The site on the HTH-type transcriptional repressor YvoA posed a problem of mixed chemistry: a nanobody had to cover hydrophobic side chains spread over helices and loops while accommodating the charged and amide groups among them. All structures and binding outcomes here were predicted by computation, and none was measured.

Target sequence: MIILDYQDRRPIYEQITEKFRTLIYQGALPAGSRLPSVRQLAMELSINPNTIQRAYMTLEQEGLIYPVKGKGNFVAETQQIQEKSKEDFRKEFLELVRRGINTGMTEEELMTLVQKGYEEEQR

Starting nanobody: QLQLVESGGGLVQAGGSMRLSCAASGSSGYLFDGWHRQAPGKQRELVAAILSDLTAYDDSVKGRFTISRDNTKNTVYLQMNSLKVEDTAVYYCARTEIDGGKLKEYWGQGTQVTVSS

Computed backbone of the complex, before any changes:
């Protein structure tokens, strides 16, 4: 039984989904681009087409791609999605701060944690 | 395992053309190929990308650069036309592929492109 994993143990379709998400947010796959078909990409990667289909369905559910009947899947404009993602993060963060206050954490302690988080990412 | 080797860089006059090659060895399957560049004092930036039959370009090179792939040679090319002095940089190829059931990203060591006026 392996509980700790220093390697990515996510299903391959989740890894593919994350890669596409990153490429779309970074602008490497610009809005309006037509993605390869499920069949073509699965063939090139030598993986089950259902794996690509799951990845594309997840991206569509997240609003990062949209289908056009008879033409394929296309990269969506991501600006509004990024803004919504920040808004959701803001709400979650404020809720976490409230729980920290109820636990007895001071404003100074919380601010120090934020600084630590930035320092760890910059390292 | 997978190794990426860039070639084709060097000195060229402004207005000229150059073709970079990125040969891959040990590859089993790939998702994404890209060319990046890093000019002195600047951050590395994606210049061109290819994902299956989809190609994409940074605005600064659109219309001048063309990325392509030859699957029989497992090689990705960057055709650079109408070169400008500001295209001077170290150019890197990168590949994301499935290796051992995981996505992995590989980088070449880079090739210098210098455009003189």

Residues are numbered sequentially along each chain, not by an antibody scheme, and all mutations are in the binder.

The first variant was F32Y/S52W. In CDR1, F32 had rested on target L23, while S52 in CDR2 had met target P36 and hydrogen-bonded to E44. The pair ranked far worse than the start and gave no reliable pose. Tryptophan may have been too bulky for the serine's polar niche, though its effect was not separated from the tyrosine's.

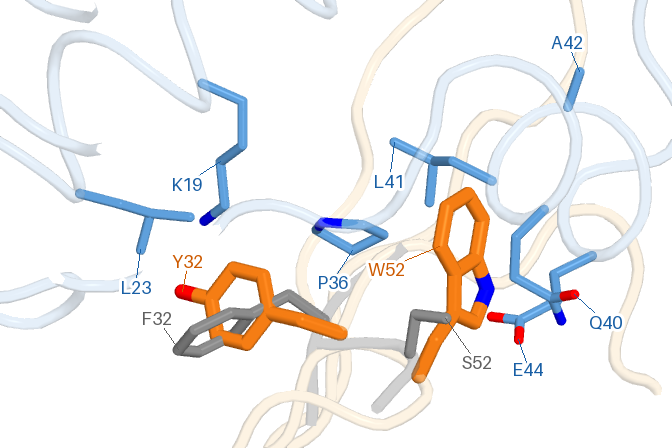
S52W and F32Y laid onto the earlier pose near target L23, P36 and E44, with old side chains gray, new ones orange and target residues blue. Throughout, dashed lines are the polar contacts of just the one model drawn; the discussion ignores those that don't recur across predictions.

L31Q/A56Y changed a leucine nestled among target K19, F20, L41 and L45, and an alanine lying against target P30. It ranked far worse, with no trustworthy placement. Burying a polar amide in that greasy patch was a plausible cost, as was crowding by the tyrosine.

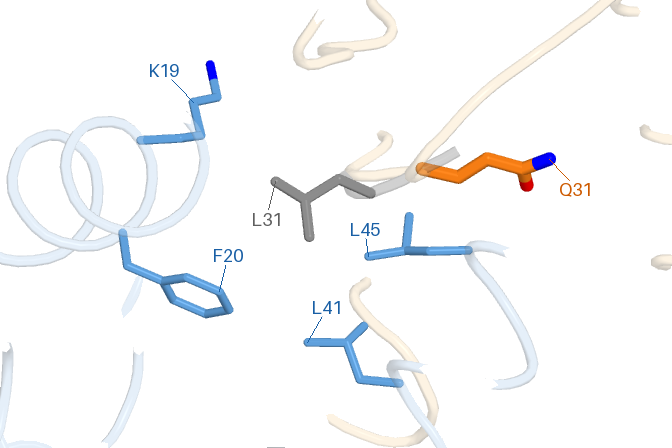
L31Q laid onto the earlier pose among target K19, F20, L41 and L45.

F32L/L51M/L54W/A56M exchanged four hydrophobic residues. On the target, F32 had touched L23; L51 had touched F20, L29 and P36; L54 had touched L29 and S33; and A56 had touched P30. The variant ranked worse, and its pose was uncertain. Hydrophobic character alone apparently did not preserve the fit.

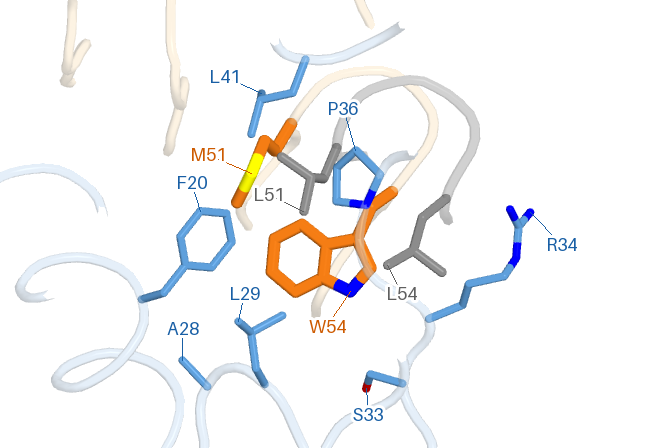
L51M and L54W near target F20, L29, S33 and P36.

F32S/K102R replaced the ring on target L23 and a CDR3 lysine hydrogen-bonded to target Q7. It ranked far worse. New contacts could not be assigned, but serine would probably have covered L23 poorly.

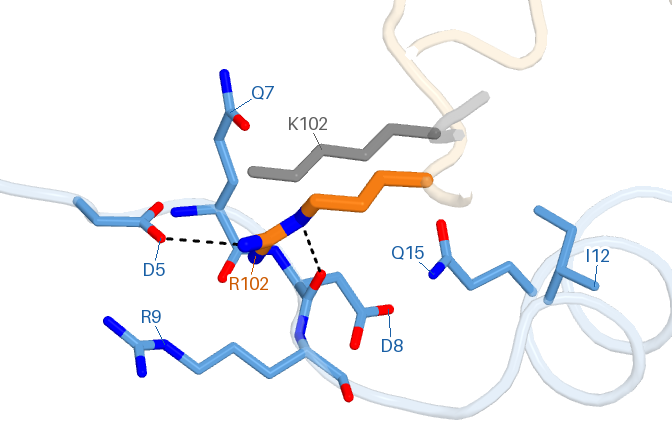
K102R near target Q7, D8, I12 and Q15.

In D53L/L103Q, the aspartate had only grazed target P36, whereas the leucine had lain against target Q15 and I16, with a backbone hydrogen bond to Q15. This one ranked worse, without a dependable pose. Glutamine could in principle keep a backbone bond, so lost nonpolar packing was a likelier suspect.

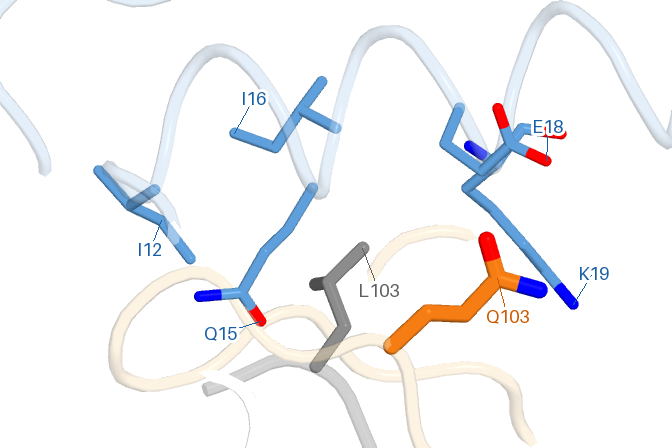
L103Q laid onto the earlier pose beside target Q15, I16 and K19.

G29P altered a CDR1 glycine that had brushed target E44. It ranked better and replaced the start as the running best. The proline settled against target L45, although binder I98 lost its contact with target I12. The ring probably helped by adding nonpolar surface and restraining the loop.

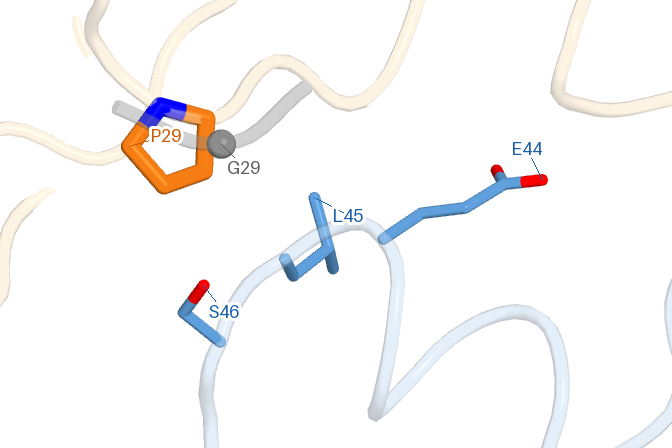
G29P beside target E44, L45 and S46.

K104R swapped a CDR3 lysine that had no lasting contact with the target. The ranking was essentially unchanged, and the mutation was not kept. Arginine found no partner either, as seemed reasonable for a conservative change outside the interface.

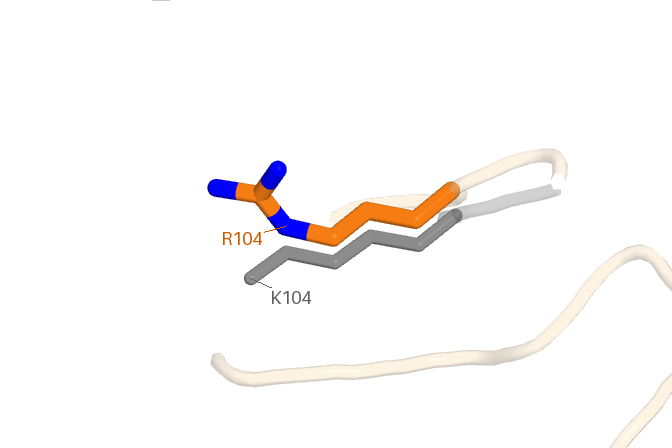
K104R, with no target residue close enough to draw.

L54E/T96Q changed the leucine on target L29 and S33 and a threonine that had touched and hydrogen-bonded to target K19. The variant ranked far worse. Binder E54 moved to target R34 and P36, forming a salt bridge with R34, while Q96 touched K19 without the hydrogen bond. Binder A56 and L103 lost their packing with target P30 and I12, respectively. The new ion pair apparently could not repay these losses.

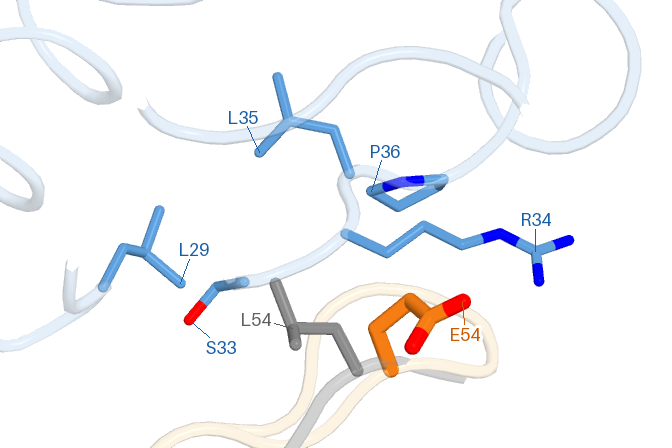
L54E near target L29, S33, R34 and P36.

L31V shortened the leucine that had reached target K19, F20, L41 and L45. On its own, it ranked far worse. Valine retained only L45, and the pose shifted: binder F32, L51 and L54 found new partners, but contacts from binder L46 to target A28, L51 to P36 and L54 to S33 disappeared. Leucine's reach seemed to hold the interface in register.

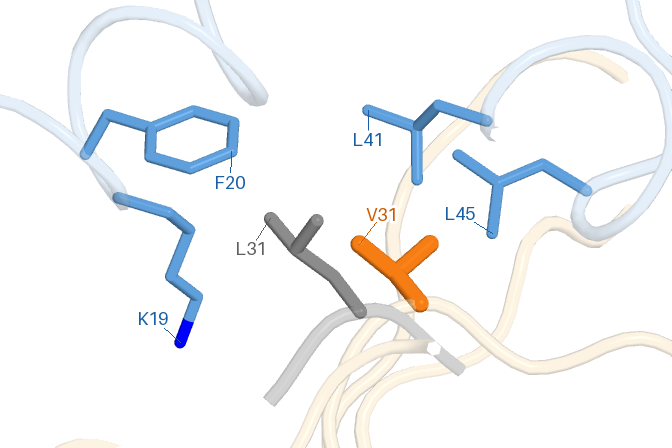
L31V among target K19, F20, L41 and L45.

L31F/L54V/I98R/L103I altered the same leucine, the one on target L29 and S33, and two CDR3 residues. Of these, I98 had contacted target L45 and I47, and L103 had spanned target I12, Q15, I16 and K19. The combination ranked far worse and could not be placed with confidence. A charge facing hydrophobic residues or an oversized ring at 31 could each have contributed.

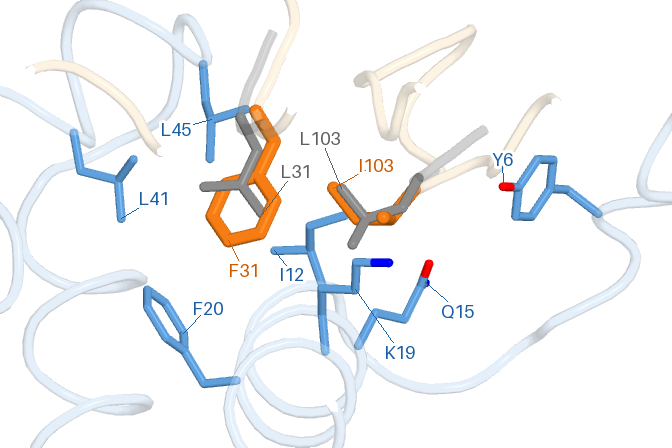
L103I and L31F near target I12, Q15, K19, F20 and L45.

L51D/G101A replaced a leucine lying on target F20 and P36 and a glycine skimming target I12 and Q15. It ranked far worse, and no credible pose emerged. The likelier cause was aspartate, whose charge is costly to strip of water against nonpolar rings.

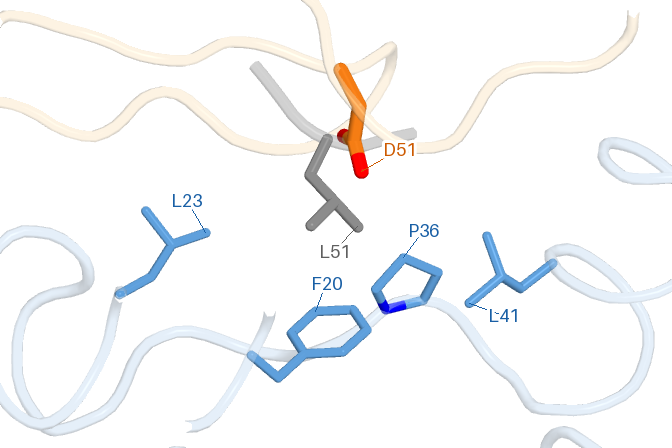
L51D near target F20, L23, P36 and L41.

Y30I/G101N changed that glycine again, along with a tyrosine that had just reached target L45. The pair ranked better and became the running best. Binder I30 remained marginal, while N101 gained a backbone hydrogen bond to target Q15. That bond may have steadied CDR3, though neither mutation was tested alone.

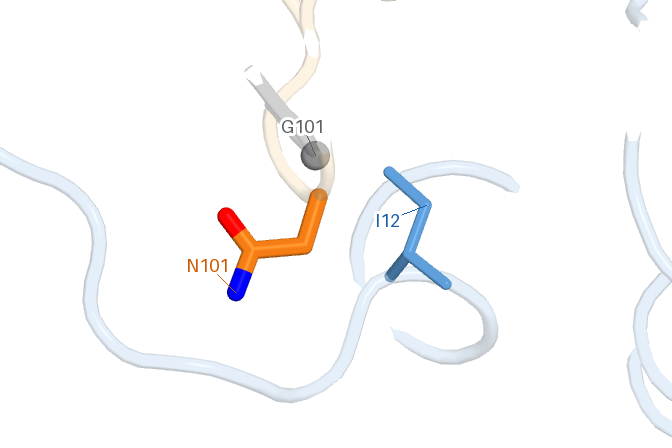
G101N beside target I12.

Next came S28G/A56G/I98V/K102R. S28 had lacked a steady partner, A56 had rested on target P30, I98 had met target L45 and I47, and K102 had by then only brushed target Q7, D8, I12 and Q15. The variant ranked better, so all four mutations were carried forward. G28 stayed free, G56 and R102 made only glancing contacts, and V98 kept L45 alone. Binder L31 and T96 lost packing with target L41 and K19, respectively, and N101 lost its bond to Q15. These thinner contacts did not explain the gain.

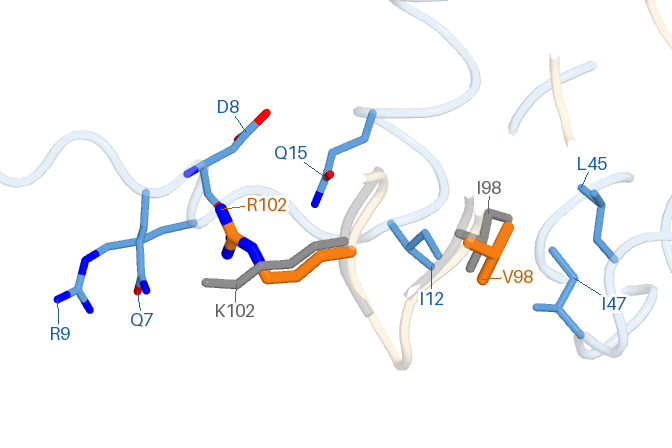
K102R and I98V near target Q7, I12, Q15, L45 and I47.

L54V/G100N/K104R/E105D involved the leucine on target L29 and S33, a glycine grazing target I12, the unengaged lysine, and a glutamate salt-bridged to target K19. It ranked about level with the running best and was set aside. D105 preserved the bridge, V54 kept only L29, and N100 and R104 had no steady partners. Binder A49, L51 and T96 gained packing with target A28, L29 and K19, respectively. Gains and losses may have cancelled.

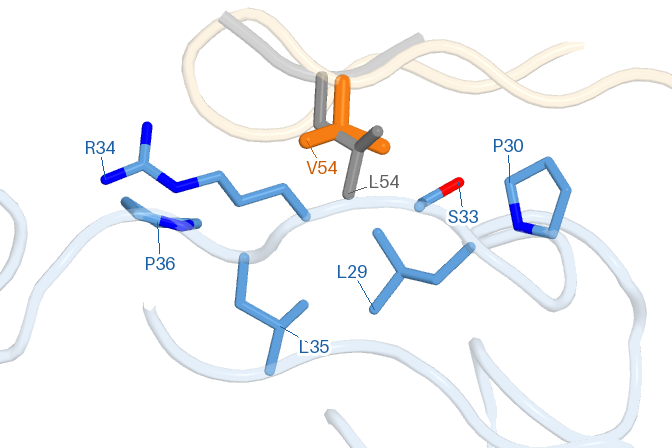
L54V near target L29, P30 and S33.

In P29M/L31V/L54I/R102T, the proline had touched target L45, L31 had touched target K19 and L45, L54 had covered target L29 and S33, and R102 had skimmed target Q7, I12 and Q15. The result ranked worse. On the target, M29 reached L45 and S46, I54 met L29 and L35, and T102 hydrogen-bonded to Q15. The previous variant's three packing gains recurred, but V31 held only L45, and binder S52 slipped off target P36. Given its earlier effect alone, L31V was the leading suspect.

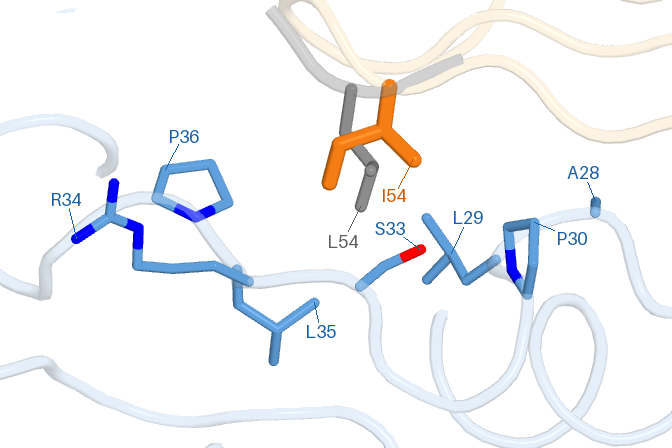
L54I near target L29, S33 and L35.

F32V/L54V trimmed the phenylalanine, then against target K19 and L23, and the leucine on target L29 and S33. This variant ranked better and was adopted. V32 kept L23 and V54 kept L29, while binder A49, L51 and T96 again closed onto target A28, L29 and K19. Smaller nonpolar side chains may have let their neighbours seat more closely. Those gains had also appeared without improvement, which hinted at a contribution from F32V without isolating it.

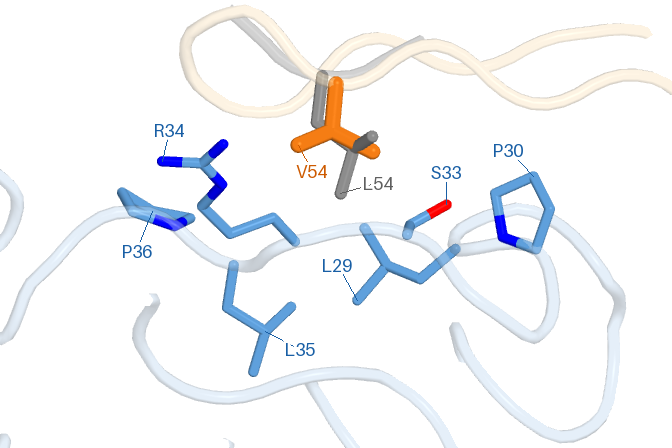
L54V beside target L29, S33 and P36.

That variant was the best overall, ranking far better than the start, with a confidently predicted interface. It carried S28G/G29P/Y30I/F32V/L54V/A56G/I98V/G101N/K102R.

Final nanobody: QLQLVESGGGLVQAGGSMRLSCAASGSGPILVDGWHRQAPGKQRELVAAILSDVTGYDDSVKGRFTISRDNTKNTVYLQMNSLKVEDTAVYYCARTEVDGNRLKEYWGQGTQVTVSS

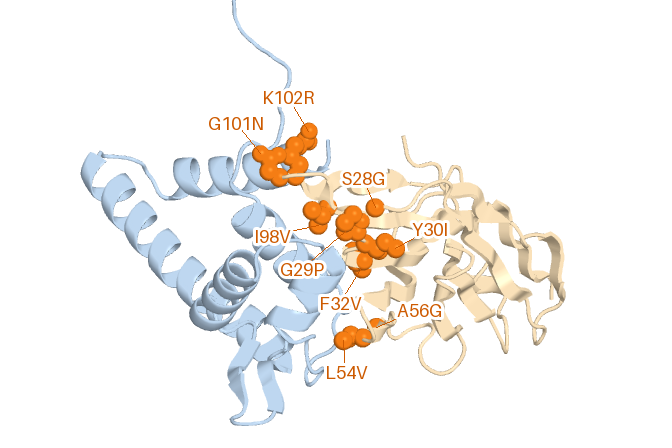
The final complex, with the target pale blue, the binder pale orange and side chains that differ from the start as orange spheres.

The predictions favored a hydrophobic centre of well-matched size. Single mutations gave the clearest evidence, supporting leucine at binder 31, against target K19, F20 and L45, and proline at 29, against L45. Around them, binder L51 covered target F20, L29 and P36, and L103 lay along target Q15, I16 and K19. Valines sufficed at 32, 54 and 98, facing target L23, L29 and L45, while binder L46 and A49 covered target A28.

The favored polar contacts were hydrogen bonds from binder S52 to target Q40 and E44, a threonine at 96 and an acid at 105 engaging target K19, and backbone bonds from binder N101 and L103 to target Q15. The predictions disfavored shortening L31 to valine. Less certainly, because the mutations came in groups, they also disfavored bulk at 52 and 56 and polar or charged replacements at 31, 32, 51, 54, 98 and 103, even one that formed a new salt bridge.